How does an antibody grip a helical surface crowded with both positive and negative charge? Lysine, arginine and glutamate offer salt bridges and hydrogen bonds, while their carbon stems offer places to pack, but any charge brought in may meet a like-charged neighbour. The target here is a TraR/DksA family transcriptional regulator from Candidatus Jorgensenbacteria, and the binder is an antibody Fv. Every structure and binding effect described is a computational prediction, not a measurement.

Target: MSLSEKQIKEFETRLLAEKKEIEEGIEKMRADLDFGDDTDHLDEEADETEEMTKFIGVKKPLEEKMAAIDVALERIKNGTYDKCESCGKEIELEVLEAAPESGLCKSCKIK

Starting binder: VH: DVQLQESGPSLVKPSQTLSLTCSVTGDPISNQFWSWIRKFPGNRLEYMGYVNPLGETSYNPSLKSRISITRDTSKNQYYLDLNSVTTEDTATYYCANNFLTYWGQGTLVTVSA VL: DIVLTQSPATLSVTPGNSVSLSCRASQSVGSELHWYQQKSHESPRLLIKAASTLMSGIPSRFSGSGSGTDFTLSINSVETEDFGMYFCQQDDTDHDTFGGGTKLEIK

Modelled complex:
């Protein structure tokens, strides 16, 4: 069961839109930190460290998702998007509908 | 699980705008293609159009410039507006994903004077 | 627009018998032809994707065949729960279209 060209283009549009949203979200968070205001919350070294730790904790999962998106986009270019990276079988449509960046079929995701 | 539910008026007068809401639960709408379909009396189905994650739309040419599909990601809703309705727009209206694997229950809208 | 012509418009069948429903496209849609069932007071349900791929949870008595312009939905040994409307749909272009439907009813 292969994805149609139309379906692949729809998933590509979804991946590009999601990547853009993530990039904009990370940049907004960085810009908020770069405002550099001296507030009561940021007067101490511990407060600045806490804010950076929170930023890194939110940013890292988003960067991991962007990496998965980039891999999925490359797989679209090379014609392997709908093939499971573990077993080589086709990835189910419902898996890709839920998460277009998925590289594994349903059974391999459970493992 | 993703669930879709249509809401809006069941009766609209000719020349008015038909406005419907699709409420989506179980998944954010922000990164998917969402569509509207209608079924006329006599069981004919018509694909009306979609809105994509970039806010871009594609509409059935038979609806020309009467149709508008929009969304509000903060409410997890998307919308249908159909302008200048006539009695020929009487139908059951469905919201769905664009692969048409998930459908709402449908809502009957009657256009009558 | 691609016109999908379904025949027959109404098909009367005794449960236990087999039937075939036809869908013809005005131009080739490759394999991008899908089959839906709609029972009274329900939303359409996808049965067959891409001409011949049975969706998860659909009974194996349903099958699809065809490519290009001529497509068939087959139901072996029709059961009472199978009565209702059947639609074909194409999505080979930007603009999806549906066939006019076949009503499957008890003979």
């Amino acid at each position: 069961m292969s994805l149609s060209e139309k379906q692949i283009k729809e998933f590509e549009t979804r991946l590009l839109a999601e990547k853009k949203e993530i990039e904009e979200g990370i940049e907004k968070m960085r810009a908020d930190l770069d405002f550099g205001d001296d507030t009561d919350h940021l007067d101490e070294e511990a407060d600045e460290t806490e804010e950076m730790t929170k930023f890194i904790g939110v940013k890292k999962p988003l960067e991991e998702k962007m990496a998965a998106i980039d891999v999925a986009l490359e797989r679209i270019k090379n014609g392997t998007y709908d093939k499971c990276e573990s077993c080589g079988k086709e990835i189910e449509l419902e898996v890709l509908e839920a998460a277009p960046e998925s590289g594994l079929c349903k059974s391999c995701k459970i493992k | 699980d993703v669930q879709l539910q249509e809401s809006g008026p069941s009766l609209v007068k000719p020349s008015q705008t038909l406005s419907l809401t699709c409420s989506v639960t179980g998944d954010p709408i922000s990164n998917q293609f969402w569509s509207w379909i209608r079924k006329f009396p006599g069981n004919r189905l018509e694909y009306m159009g979609y809105v994509n994650p970039l806010g871009e739309t594609s509409y059935n040419p038979s609806l020309k410039s009467r149709i508008s599909i929009t969304r509000d990601t903060s409410k997890n809703q998307y919308y249908l507006d159909l302008n200048s309705v006539t009695t020929e727009d009487t139908a059951t209206y469905y919201c769905a994903n664009n692969f048409l694997t998930y459908w709402g229950q449908g809502t009957l809208v009657t256009v009558s004077a | 627009d691609i016109v999908l012509t379904q025949s027959p418009a109404t098909l009367s069948v005794t449960p236990g018998n087999s039937v075939s429903l036809s869908c013809r496209a005005s131009q080739s849609v490759g394999s991008e032809l899908h089959w839906y069932q709609q029972k009274s007071h329900e939303s359409p349900r996808l049965l067959i994707k891409a001409a011949s791929t049975l969706m998860s949870g659909i009974p194996s008595r349903f099958s699809g065949s065809g490519s290009g312009t001529d497509f068939t939905l087959s139901i072996n040994s029709v059961e009472t729960e199978d009565f209702g409307m059947y639609f074909c749909q194409q999505d080979d272009t930007d603009h999806d279209t549906f066939g006019g439907g076949t009503k499957l009813e008890i003979k």

Numbering is sequential along each chain. Binder residues are marked heavy or light, and unmarked residues are the target's. The starting binder is the first running best.

Q: Heavy Phe33 in CDR-H1 rests against Glu10, Thr13 and Arg14, while light Asp91 in CDR-L3 grazes Lys6. Is the heavy F33V, light D91S variant predicted to be a stronger or weaker binder than the running best?

A: Weaker. No reliable pose emerges. Valine offers less surface and serine gives up a charge, so either mutation could be responsible.

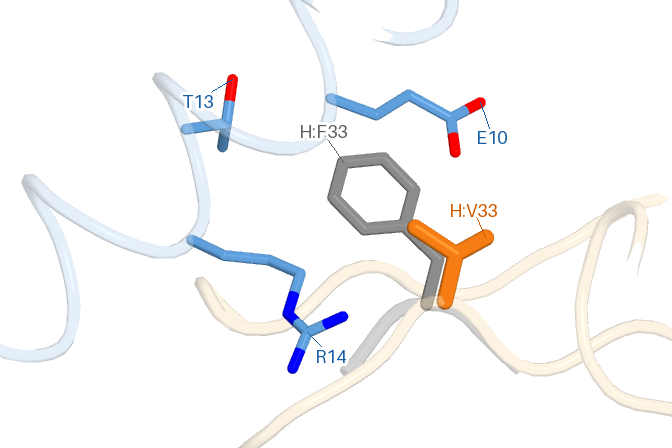
Heavy F33V overlaid on the earlier pose near Glu10, Thr13 and Arg14, with the old side chain gray, the new one orange and target residues blue. Throughout, dashed lines are the polar contacts of just the one model drawn; some don't hold up in repeat predictions, and the text doesn't count them.

Q: In CDR-H3, heavy Asn98 hydrogen-bonds to Glu10, and heavy Phe99 packs against Gln7, Glu10, Phe11, Leu93 and Glu97. Will heavy N98D with heavy F99S let the modelled binder engage the target more strongly?

A: No, less strongly, and its placement becomes uncertain. Aspartate may repel Glu10, and serine probably cannot replace the ring's broad contact.

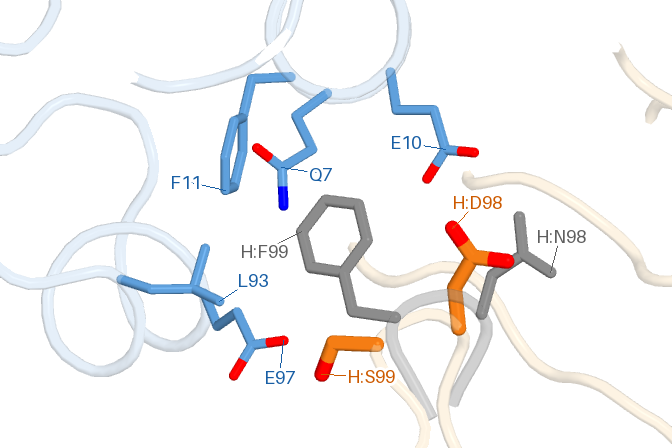
Heavy N98D and F99S overlaid on the earlier pose near Gln7, Glu10, Phe11, Leu93 and Glu97.

Q: Heavy N98W alone replaces that same partner of Glu10. What is its predicted effect on binding?

A: Positive. Tryptophan lies against Lys6, Lys9 and Glu10 and makes a backbone hydrogen bond with Lys6. Its broad ring plausibly suits their long stems. The pose shifts, bringing heavy Asn52 and heavy Pro53 onto Thr13 and heavy Leu54 onto Leu16. Heavy Asn31 and heavy Asn97 lose their hydrogen bonds to Arg14 and Glu97 respectively, and heavy Phe33 leaves Arg14. This design becomes the running best.

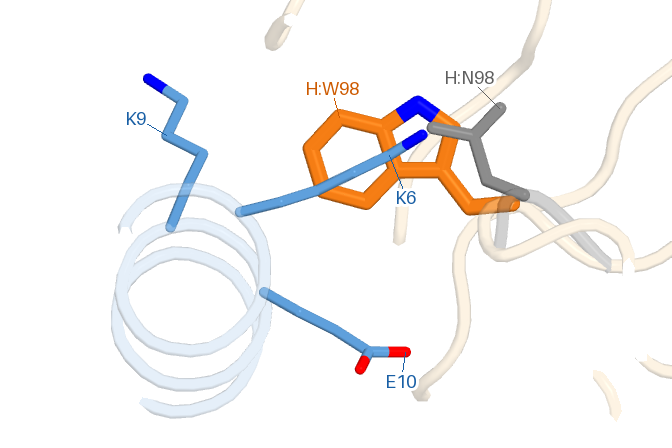
Heavy N98W near Lys6, Lys9 and Glu10, with the old binder overlaid on the new pose.

Q: Heavy Phe33 now touches Glu10 and Thr13, and light Asp91 forms a salt bridge with Lys6. Which label fits the prediction for heavy F33L with light D91E: beneficial, detrimental or neutral?

A: Detrimental. Leucine keeps only Glu10, and glutamate touches Lys6 without the salt bridge. Heavy Asn52 and heavy Leu54 also lose Thr13. Either the looser packing or the lost charge pair could explain the decline.

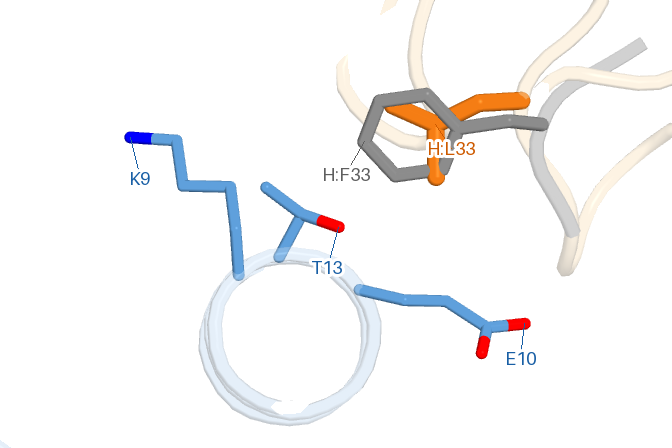
Heavy F33L near Lys9, Glu10 and Thr13.

Q: Heavy Asn31 in CDR-H1 only brushes Arg14, while heavy Phe33 sits on Glu10 and Thr13. Should heavy N31R with heavy F33H be expected to bind worse than the running best?

A: No, it should bind better. Histidine keeps Thr13 and hydrogen-bonds to Glu10, including a backbone bond. Arginine packs against Arg14 despite their like charges. A polar ring seems well suited to Glu10, though the mutations' contributions cannot be separated. Both enter the running best.

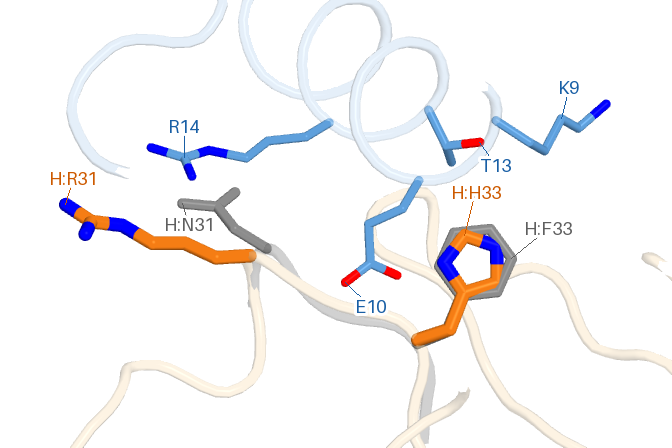
Heavy F33H and N31R near Lys9, Glu10, Thr13 and Arg14.

Q: Light Lys49 in the framework now has no lasting target contact, and light Asp96 in CDR-L3 forms a salt bridge with Lys6. Is light K49P with light D96E deleterious to predicted binding?

A: Yes, deleterious. Glutamate keeps the bridge and proline stays off the target, so the contacts do not explain it. Proline might strain the framework.

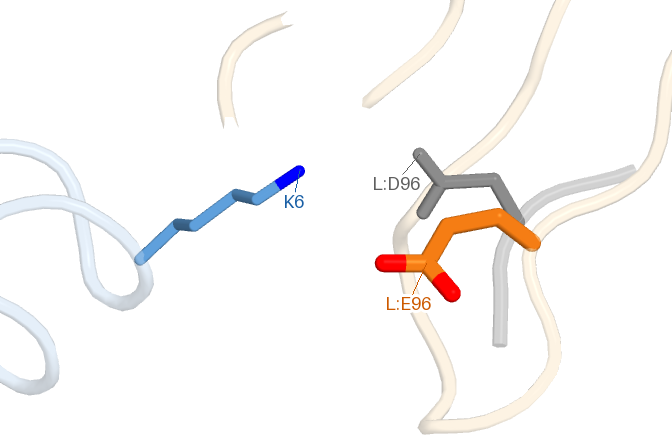
Light D96E beside Lys6.

Q: In CDR-H2, heavy Pro53 touches Thr13 and Arg14, and heavy Leu54 touches Thr13, Leu16 and Ala17. Heavy Trp98 covers Lys6, Lys9 and Glu10. Does combining heavy P53T, L54F and W98Q give a stronger or weaker predicted binder?

A: Much weaker, with no dependable pose. Three packing residues change together, so none can be singled out.

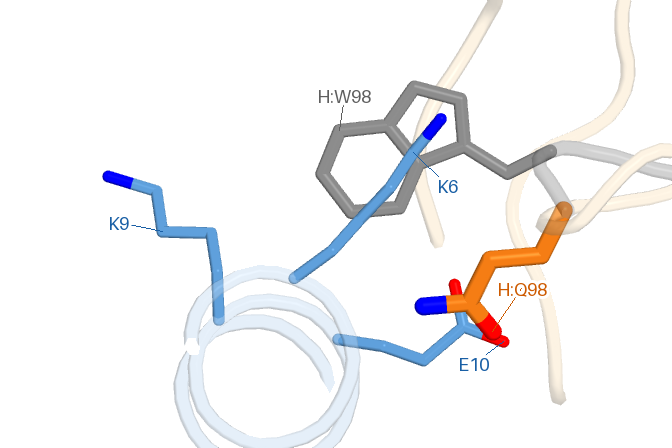
Heavy W98Q overlaid on the earlier pose near Lys6, Lys9 and Glu10.

Q: Heavy Ile29 in CDR-H1 makes no persistent target contact. Will heavy I29V let the modelled binder engage more strongly?

A: No, about as strongly. Valine also stays off the target, which may be why it matters little, although heavy His33 loses its backbone bond with Glu10. The running best keeps isoleucine.

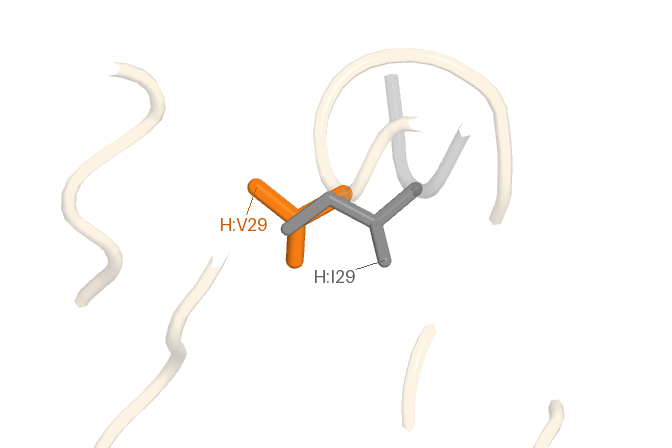
Heavy I29V, with no target residue near enough to draw.

Q: Heavy Leu54 meets Thr13, Leu16 and Ala17, while light Asp91 packs and pairs charges with Lys6. What is the predicted effect of heavy L54V with light D91Y?

A: Strongly negative. The binder finds no convincing position. Valine shortens a hydrophobic contact and tyrosine removes a charge, and either might be costly.

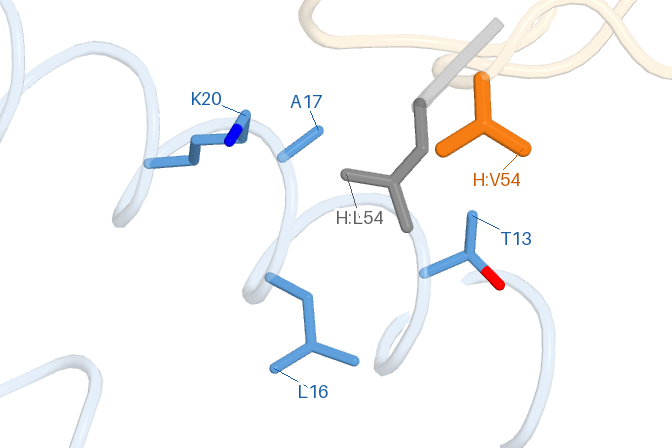
Heavy L54V near Thr13, Leu16, Ala17 and Lys20.

Q: Heavy Trp98 spans Lys6, Lys9 and Glu10, and light Asp92 in CDR-L3 just reaches Lys6. Is heavy W98G with light D92Y predicted to be beneficial, detrimental or neutral?

A: Highly detrimental, leaving the pose unresolved. Removing the whole tryptophan side chain is the likelier cause, though the tyrosine may contribute.

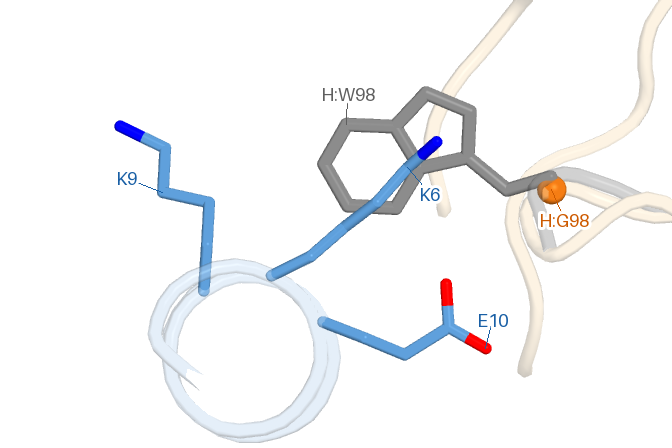
Heavy W98G overlaid on the earlier pose near Lys6, Lys9 and Glu10.

Q: Heavy Pro53 rests on Thr13 and Arg14, while light Thr53 in CDR-L2 has no regular target contact. Should we expect heavy P53A with light T53V to bind worse than the running best?

A: Yes, far worse, and no trustworthy pose remains. Proline may both supply packing and hold CDR-H2 in shape, but its mutation is not tested alone.

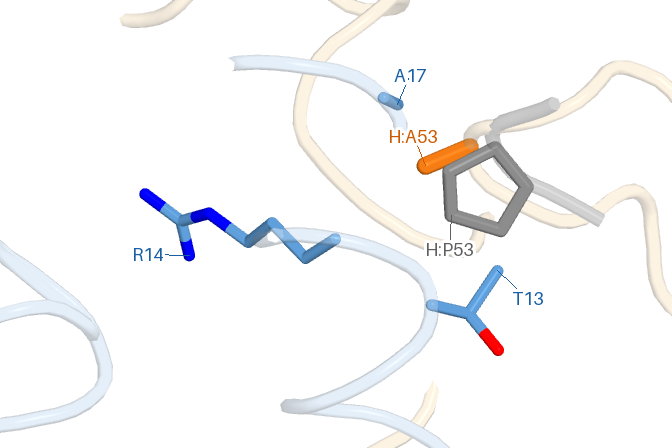
Heavy P53A near Thr13, Arg14 and Ala17.

Q: Is heavy L54V by itself, at the contact with Thr13, Leu16 and Ala17, deleterious to predicted binding?

A: Yes, severely. The pose is again uncertain, so this mutation is enough to cause a large loss without light D91Y. Valine is hydrophobic too, which suggests that leucine's reach and shape matter.

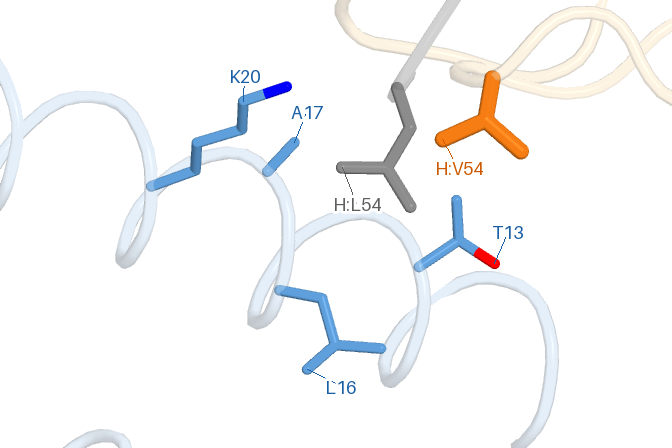
Heavy L54V near Thr13, Leu16, Ala17 and Lys20.

Q: Heavy W98E puts an acid in place of the ring lying on Lys6, Lys9 and Glu10. Is this design predicted to bind more strongly or more weakly?

A: Far more weakly, without a settled pose. Two nearby lysines might seem to invite an acid, but glutamate lacks the ring's surface and may repel Glu10.

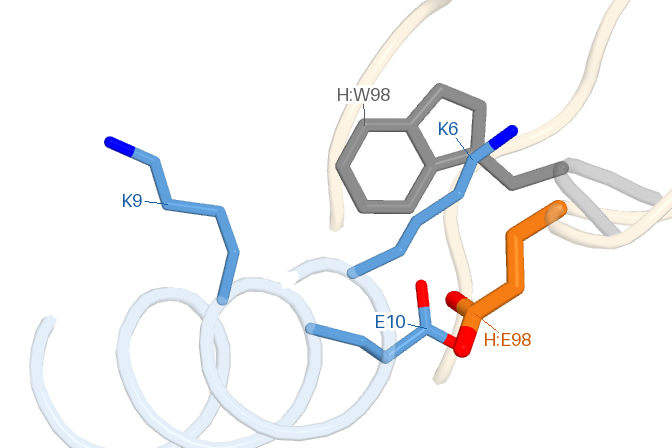
Heavy W98E overlaid on the earlier pose near Lys6, Lys9 and Glu10.

Q: Heavy Gln32 in CDR-H1 packs against Glu10, while heavy Pro28 in that loop and light Ser31 in CDR-L1 have no stable target contacts. Will heavy P28S, heavy Q32H and light S31N let the modelled binder engage more strongly?

A: Yes, more strongly. Histidine retains the packing and adds a hydrogen bond to Glu10, while the other two stay off the target. That bond is a plausible reason, though indirect effects remain possible. All three mutations join the running best.

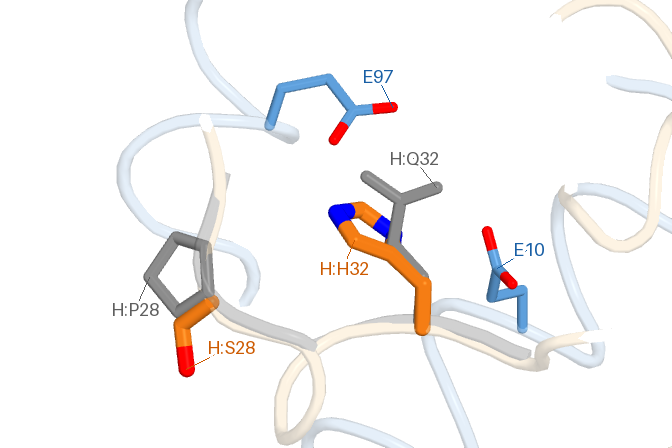
Heavy Q32H and P28S with Glu10 and Glu97.

Q: Heavy Trp98 lies on Lys6, Lys9 and Glu10, and heavy Phe99 on Lys6, Gln7 and Glu10. What do heavy W98Q and F99Y together do to predicted binding?

A: The effect is strongly negative, and no credible pose is found. Every replacement of the tryptophan has fared poorly, which points to the lost ring, but the tyrosine's hydroxyl could also interfere.

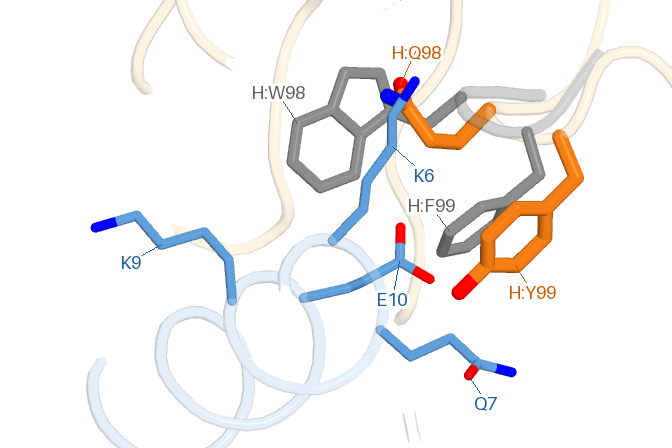
Heavy W98Q and F99Y overlaid on the earlier pose near Lys6, Gln7, Lys9 and Glu10.

Q: Heavy Arg31 packs against the like-charged Arg14, and heavy Thr101 in CDR-H3 no longer holds a target contact. Is heavy R31H with heavy T101D predicted to be beneficial, detrimental or neutral?

A: Beneficial. Histidine keeps the packing on Arg14 without the close like charge. Aspartate stays off the target, and light Asp91 loses its packing on Lys6 but keeps the salt bridge. Relief of repulsion is a reasonable explanation, though neither mutation is isolated. Both are carried forward.

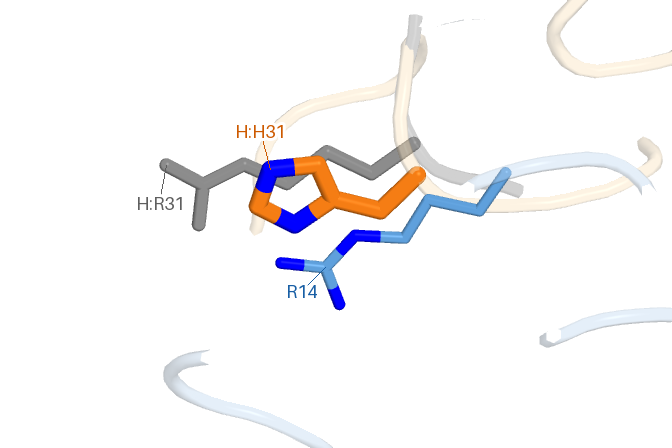
Heavy R31H beside Arg14.

This last design is the best overall. Relative to the start, it carries heavy P28S, N31H, Q32H, F33H, N98W and T101D, plus light S31N. It is predicted to bind far better, with a confidently modelled interface, although heavy Asp27 lies near the like-charged Glu97.

Final binder: VH: DVQLQESGPSLVKPSQTLSLTCSVTGDSISHHHWSWIRKFPGNRLEYMGYVNPLGETSYNPSLKSRISITRDTSKNQYYLDLNSVTTEDTATYYCANWFLDYWGQGTLVTVSA VL: DIVLTQSPATLSVTPGNSVSLSCRASQSVGNELHWYQQKSHESPRLLIKAASTLMSGIPSRFSGSGSGTDFTLSINSVETEDFGMYFCQQDDTDHDTFGGGTKLEIK

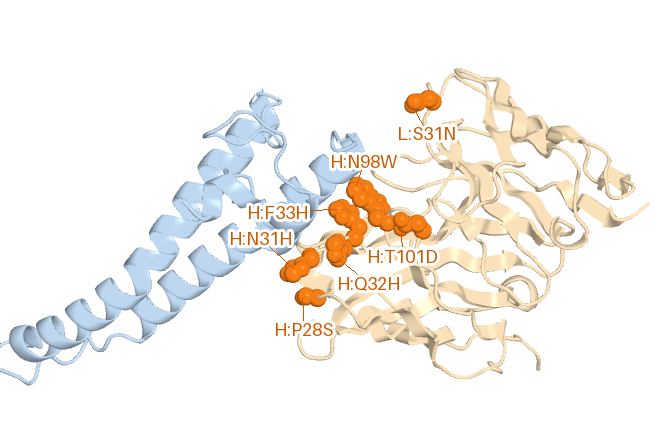
The whole final complex, with the target pale blue, the binder pale orange and side chains that differ from the start as orange spheres.

The predictions favor a binder that follows the target helix from Lys6 to Ala17. The clearest preferences, each backed by a single mutation, are tryptophan at heavy 98 across Lys6, Lys9 and Glu10, and leucine at heavy 54 against Thr13, Leu16 and Ala17. Combined mutations give more tentative support for histidines at heavy 32 and 33 to hydrogen-bond with Glu10, histidine at heavy 31 against Arg14, proline at heavy 53, phenylalanine at heavy 99, and aspartates at light 91 and 96 to pair with Lys6. They argue against a small or acidic residue at heavy 98 and a shorter one at heavy 54 and, less firmly, against aliphatic residues at heavy 33 or a positive charge beside Arg14.